# Shaping a minibinder against protein-arginine-phosphatase

An arginine stands where a glycine- and threonine-bearing loop of protein-arginine-phosphatase runs into a helix. This enzyme from Bacillota is our target, and the binder is a helical miniprotein of 68 residues.

Target sequence: MKRVLFVCTGNTCRSSMAEGLFRKMIKERGKEGEIDVDSCGIAAVAGMPASPQAVKVMKDIGVDISSHRAKTLSEELLRADLILTMTKSHKDYIVNKFPHTKGRVFVLAEFAEDEGDEGVDIADPYGGDEETYRRVAEALKEKLEKVLEKLDRA

Starting binder: QPITEEEFIRALQSGNLSDFEMIELFARLLESSGGFSEKTVEVLEEKDDEVAREYRRFFRELLRRRRQ

Predicted complex (target, then binder):
Amino acid sequence: MKRVLFVCTGNTCRSSMAEGLFRKMIKERGKEGEIDVDSCGIAAVAGMPASPQAVKVMKDIGVDISSHRAKTLSEELLRADLILTMTKSHKDYIVNKFPHTKGRVFVLAEFAEDEGDEGVDIADPYGGDEETYRRVAEALKEKLEKVLEKLDRA
Amino acid sequence: QPITEEEFIRALQSGNLSDFEMIELFARLLESSGGFSEKTVEVLEEKDDEVAREYRRFFRELLRRRRQ
């Protein structure tokens, strides 16, 4: 079982959407017994639900995250085999505070592209309308498809 | 190692925080049993870096959810 952890700030927008999308992709490919998915926030309020816009946009594309509850980053969660952060700042924080994670933490966009390009961080949609959340969802979906292909080749 | 909102604000206004240091202070503030207010958002508005903007948005969302 390979454990994949998605990380953002609060675990109510980006990383909760990423978890939901990736879990659906894993199910569609019959990989539920091979890949386990989780998410958390560096500065989450435990138990907080996903933002209403995230729930709505995910539902529109057949992903149900209405039962999502935010989790705070922890050593237990950081035992994941692959840690994918929404931004470079998230990655730098984790590696500096938890040095044992070095080599397992990557910025999502950079990991998805196979090269260390100037990673385009996944933008924080907070304060935006549903269209903003929809654009984030589409960006996440594109990157996560590449992540799954990459995991299949390993 | 929680900190008070006043300690957090003083640290932010010192003017020489790295991204790591700012994220660390933010995490410590949240450990302090929700000891922040609109004052935190206002101080973050005065900073012009990407980390400050992200945390300003996050604090606004937390305050909004408290009212509900």

All structures and binding effects here are computed, and none is measured. Each step makes substitutions in the running best, which at first is the starting binder.

## The binder's second and fourth helices

Q: Is Glu61Ser deleterious to binding?

A: No, it is predicted to be neutral. Removing this negative charge from helix 4 leaves the binder, like the starting design, without a reliable placement on the target.

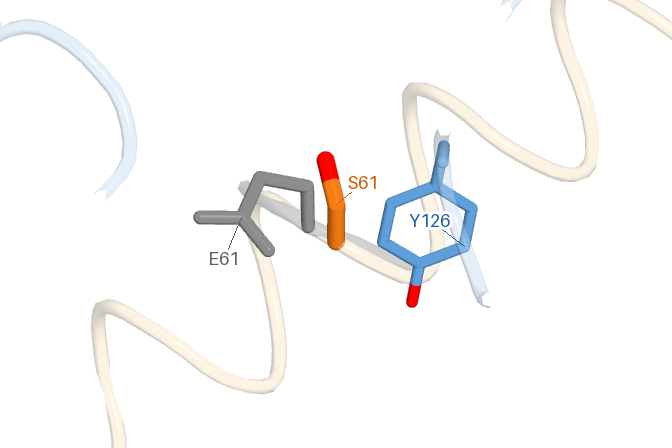
Glu61Ser beside target Tyr126, with the old side chain gray, the new one orange and target residues blue. Each close-up shows one of several predicted models, with close polar atoms joined by dashes; the text goes by what most predictions agree on, which may be fewer bonds.

Q: Is Phe58Ile+Glu61Trp an upgrade or a downgrade?

A: Neither; the prediction is a sideways move. Helix 4 loses one aromatic side chain and gains another, but how it meets the target remains uncertain.

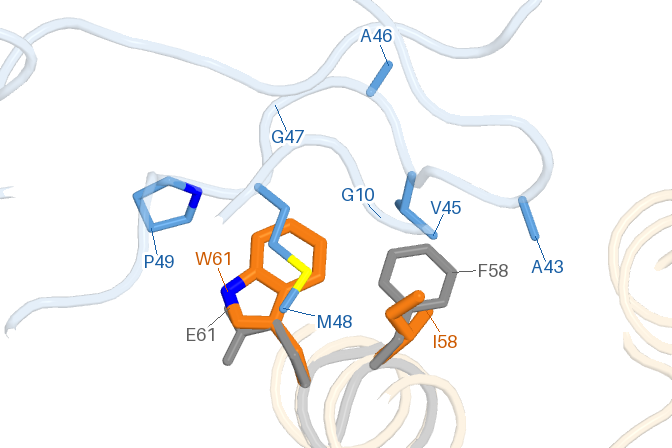
Phe58Ile+Glu61Trp near target Gly10, Ala43, Val45 and Met48, with the old binder overlaid on the new pose.

Q: If Asp19Ser+Phe26Tyr were the only difference from the running best, would binding remain the same?

A: Yes, it is expected to stay about the same. Helix 2 sheds a charge and gains hydroxyl groups, with no dependable interface to interpret.

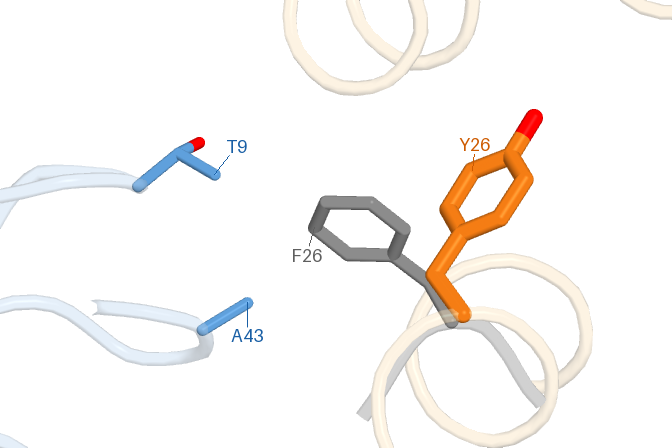
Phe26Tyr with target Thr9 and Ala43.

Q: Is the level of binding preserved with Arg57Ala+Glu61Arg?

A: Yes, the predicted level is essentially preserved. Shifting an arginine one turn along helix 4 does not settle the binder into place, and the starting design remains the running best.

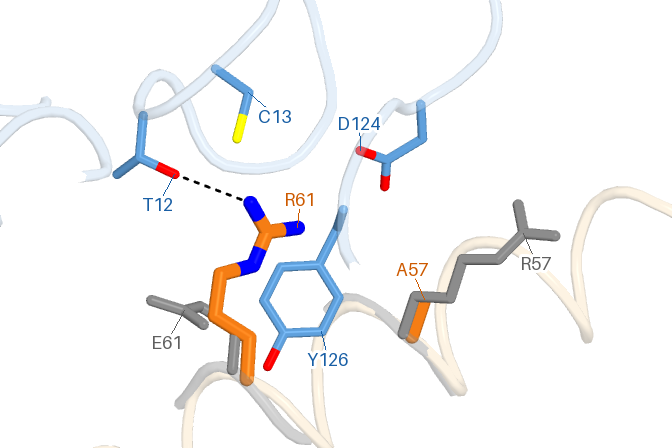
Arg57Ala+Glu61Arg with target Thr12, Cys13, Asp124 and Tyr126.

Q: Does Glu31Arg+Arg57Gly make this a better binder?

A: Yes, it is predicted to, and the pair is carried forward. The binder now takes a credible position, although Arg31 on helix 2 makes no lasting target contact and Gly57 on helix 4 only grazes target Tyr126. Losing a long side chain may make room there, yet Ala57 brought no gain when paired with Arg61. The contacts do not explain the improvement, and neither substitution can claim it alone.

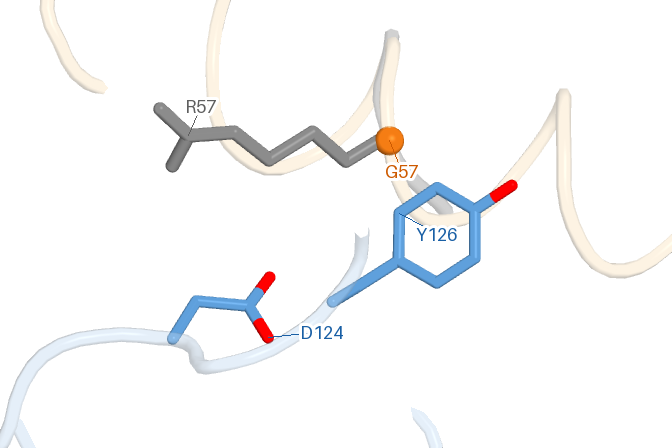
Arg57Gly with target Asp124 and Tyr126.

## Around the target's Thr9, Ala43 and Tyr126 loops

Q: Is Glu24Ile+Phe58Tyr deleterious?

A: Yes, it is computed to be deleterious. Tyr58 keeps the old ring's packing against target Thr9, Gly10 and Ala43 and adds hydrogen bonds to the backbone of Ala43 and Val45. On helix 2, however, Glu24 had packed against and hydrogen-bonded to target Tyr93 while forming a salt bridge with Lys97. Isoleucine merely brushes Tyr93, and that loss probably outweighs the new bonds.

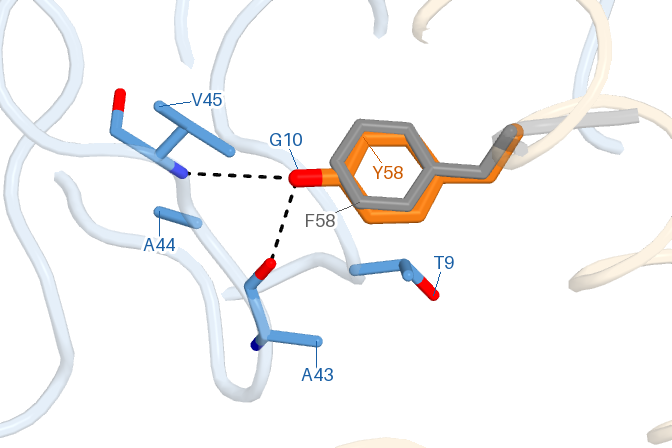
Phe58Tyr with target Thr9, Gly10, Ala43 and Val45.

Q: Is Phe58Tyr+Arg60Val an upgrade or a downgrade?

A: A predicted upgrade, and both substitutions join the running best. Tyr58 retains the phenylalanine's packing, reaches target Tyr126 and hydrogen-bonds to the backbone of target Ala43. Val60 gives up the arginine's contact with Tyr126. A ring tipped with a hydroxyl plausibly suits loops whose small residues leave the backbone accessible, though the valine may also contribute.

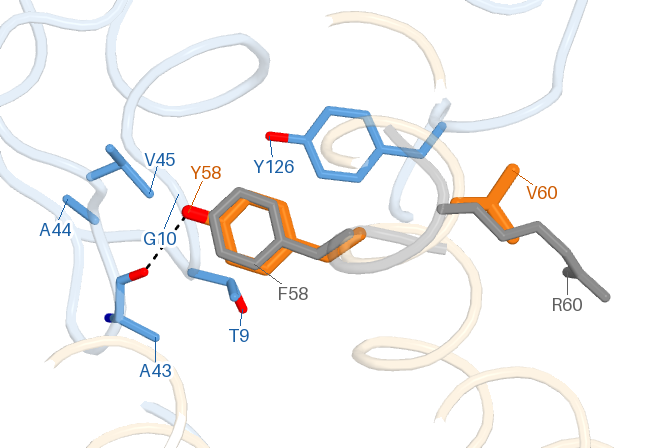
Phe58Tyr+Arg60Val with target Thr9, Gly10, Ala43 and Tyr126.

Q: If Glu54Asp+Glu61Gln were the only difference, would binding remain the same?

A: No, modelled binding would fall sharply. Glu54 on helix 4 forms a salt bridge with target Arg14 and hydrogen bonds with Thr9 and His90. Aspartate, one carbon shorter, loses His90 while staying near the like charge of target Asp124. Gln61 still rests on target Tyr126 and adds a hydrogen bond to Thr12, but binder Leu30 slips off target Ala43 and binder Tyr58 off Tyr126. The acid's shorter reach is a likely cause, though it is not tested alone.

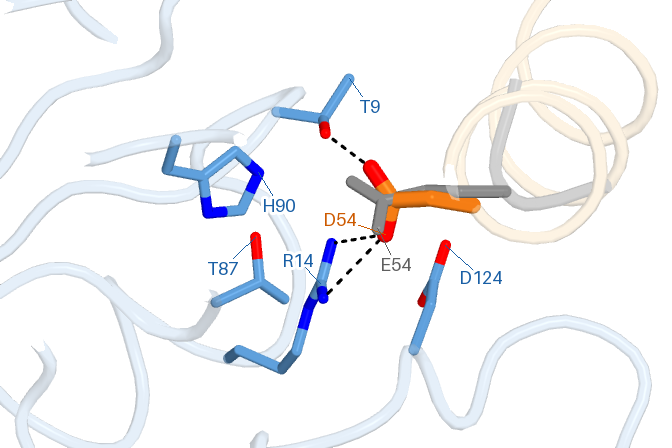
Glu54Asp with target Thr9, Arg14, His90 and Asp124.

Q: Is binding preserved in the Arg65His variant?

A: Yes, it is essentially preserved in the prediction, and Arg65 stays. Near the end of helix 4, the arginine lies against target Met48 and Ser51 and hydrogen-bonds to the backbone of Pro49 and Ala50. Histidine simply packs against Met48 and Pro49. Meanwhile binder Tyr58 gains a bond to the target's Val45 backbone, and binder Val60 replaces it against target Tyr126. These shifts may compensate, or the arginine's bonds may be worth little.

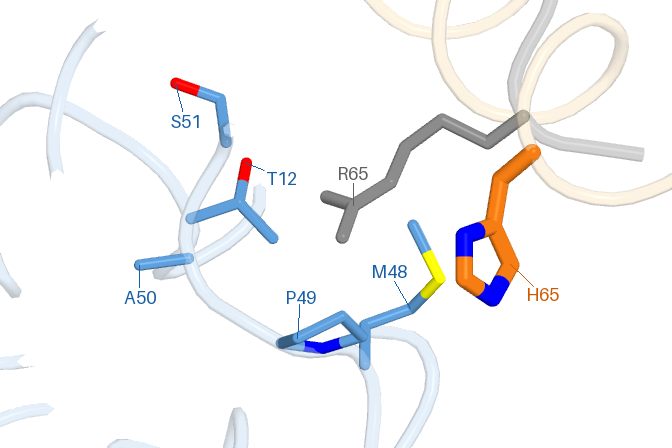
Arg65His with target Met48, Pro49, Ala50 and Ser51.

Q: Does Leu30Arg+Tyr58Phe make a better binder?

A: No, a far worse one by prediction. Where Leu30 on helix 2 touched only target Ala43, arginine lies along Ala43, Ala44 and Val45 and bonds to the backbone of both alanines. Phe58 loses the hydrogen bond to Ala43 and yields target Tyr126 to binder Val60. The missing hydroxyl may be costly, as may a charge held against a nonpolar loop. Added contacts do not guarantee a gain.

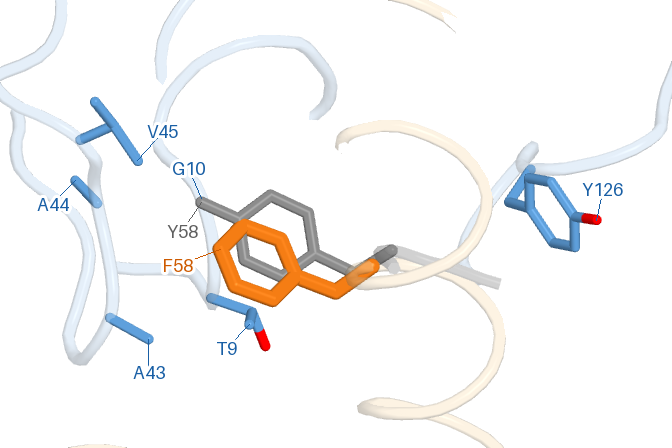
Tyr58Phe with target Thr9, Gly10, Ala43 and Tyr126.

## Helix 2, from target Tyr93 to Ile42

Q: Is Phe20Ile+Leu30Lys deleterious?

A: Yes, it is predicted to be strongly deleterious. Phe20 spreads over target Tyr93, Asn96 and Lys97, whereas isoleucine misses Lys97. Lys30 lets go of target Ala43, and binder Tyr58 loses target Tyr126. New contacts from binder Ile23 to target Ser89, and a backbone hydrogen bond between binder Glu61 and Tyr126, do not make up the difference. Reduced nonpolar packing at either substituted position could be responsible.

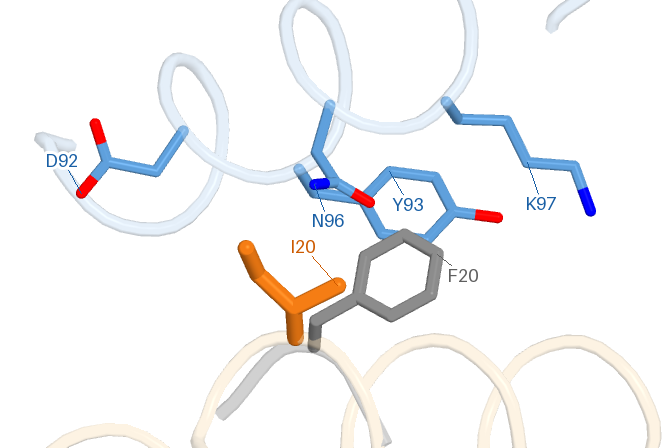
Phe20Ile with target Tyr93, Asn96 and Lys97.

Q: Is Ala27Ile an upgrade or a downgrade?

A: A large predicted upgrade, and the new running best. Alanine scarcely reaches target Ile42 and Ala43, while isoleucine packs against both. The larger, branched side chain probably fills a hydrophobic gap, which seems to matter more than binder Leu30 losing its contact with Ala43.

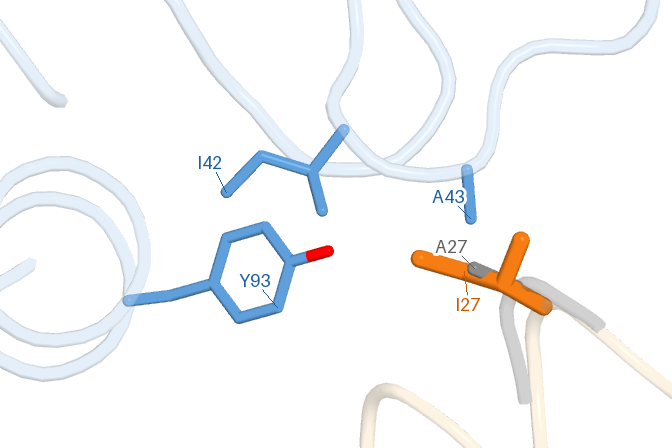
Ala27Ile with target Ile42, Ala43 and Tyr93.

## Along helix 4 and across to the target's Tyr93 helix

Q: If Val51Trp were the only difference, would binding remain the same?

A: No, it is expected to decrease. Despite its bulk, tryptophan only skims target Ser89, as valine did. Binder Tyr55 leaves target Ala43, while binder Phe26 and Leu30 move onto it. The big ring may disturb the neighboring fit without adding useful contact of its own.

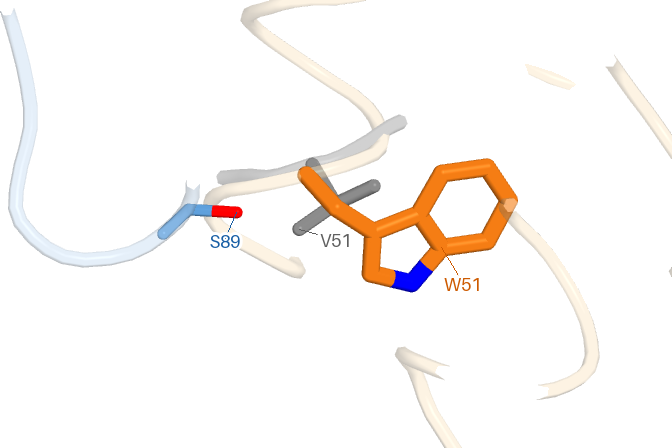
Val51Trp with target Ser89.

Q: Is binding preserved in the Tyr55Leu variant?

A: No, predicted binding is reduced. Tyr55 rests against target Thr9 and Ala43, and leucine holds neither. Binder Ile27, Glu54 and Leu62 also lose their respective contacts with target Ile42, His90 and Val45, although binder Ile23 picks up Ile42 and Phe26 picks up Ala43. The tyrosine appears to help seat both helices.

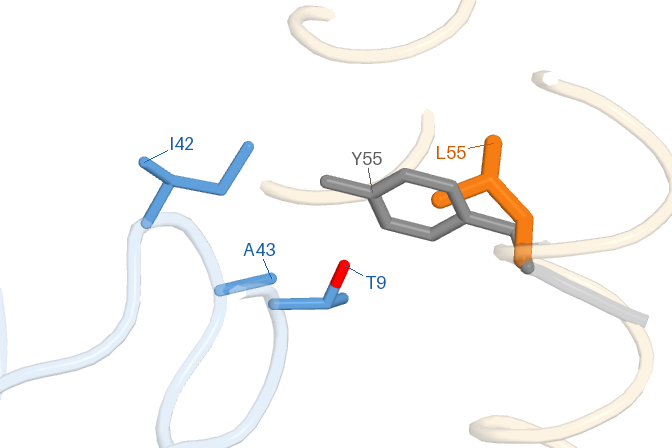
Tyr55Leu with target Thr9, Ile42 and Ala43.

Q: Does Glu61Lys make a better binder?

A: No, it is computed to be about the same, so Glu61 stays. Lysine keeps the packing against target Tyr126 and adds a salt bridge to Asp124, while binder Arg65 gains contact with target Pro49. The new charge pair may only just repay the cost of displacing water.

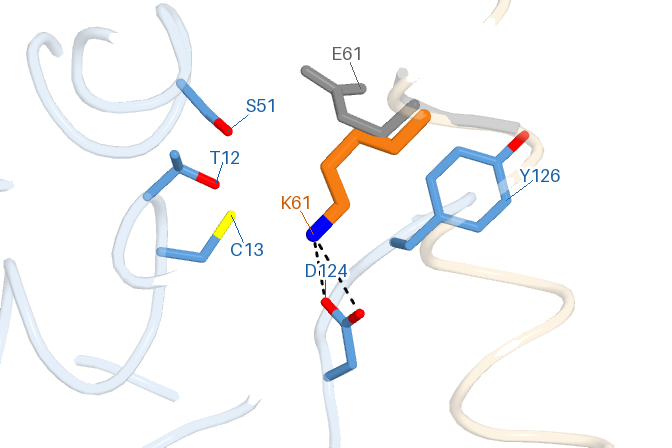
Glu61Lys with target Thr12, Asp124 and Tyr126.

Q: Is Phe20Trp+Ile27Ala deleterious?

A: Yes, the predicted loss is large. Trp20 keeps target Tyr93 and Asn96 but misses Lys97, and Ala27 again hardly reaches target Ile42 and Ala43. Binder Tyr55 loses Ala43 as Leu30 regains it, and binder Ile23 meets target Ser89. Undoing Ala27Ile could explain much of the fall, so the tryptophan's own effect is unclear.

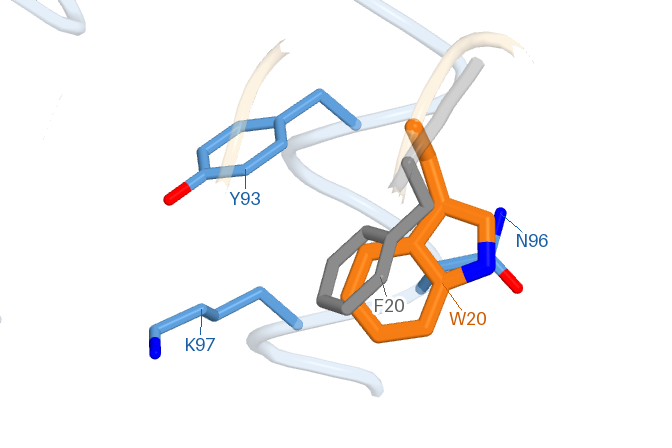
Phe20Trp with target Tyr93, Asn96 and Lys97.

## The whole interface

The best design overall carries Ala27Ile+Glu31Arg+Arg57Gly+Phe58Tyr+Arg60Val. It has a confidently modelled interface and is predicted to bind far better than the start.

Final binder: QPITEEEFIRALQSGNLSDFEMIELFIRLLRSSGGFSEKTVEVLEEKDDEVAREYRGYFVELLRRRRQ

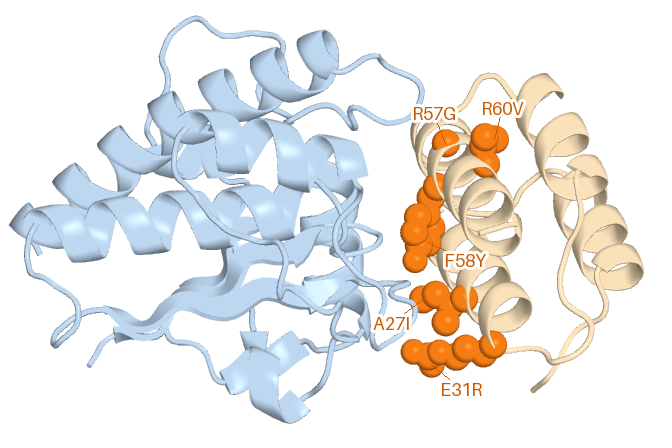
The final complex, with the target pale blue, the binder pale orange and side chains that differ from the start as orange spheres.

What does this target want from a binder? On helix 2, the predictions most clearly favor a branched hydrophobic residue at position 27, against target Ile42 and Ala43. Paired substitutions also suggest keeping phenylalanine at 20 and glutamate at 24, both facing target Tyr93 and Lys97.

On helix 4, they favor tyrosine at 55, against target Thr9 and Ala43. With less certainty, they favor tyrosine at 58 to bond with the Ala43 backbone, and glutamate at 54 to reach both target Arg14 and His90. Binder Val60 and Glu61 finish against target Tyr126, with the small Gly57 nearby, and binder Leu62 covers target Val45 and Met48. Position 61 tolerates lysine, and 65 tolerates histidine.

The predictions argue against tryptophan at 51, leucine at 55 and a return to alanine at 27. They also cast doubt on a shorter acid at 54 and a positive charge at 30, although each is seen only alongside another substitution.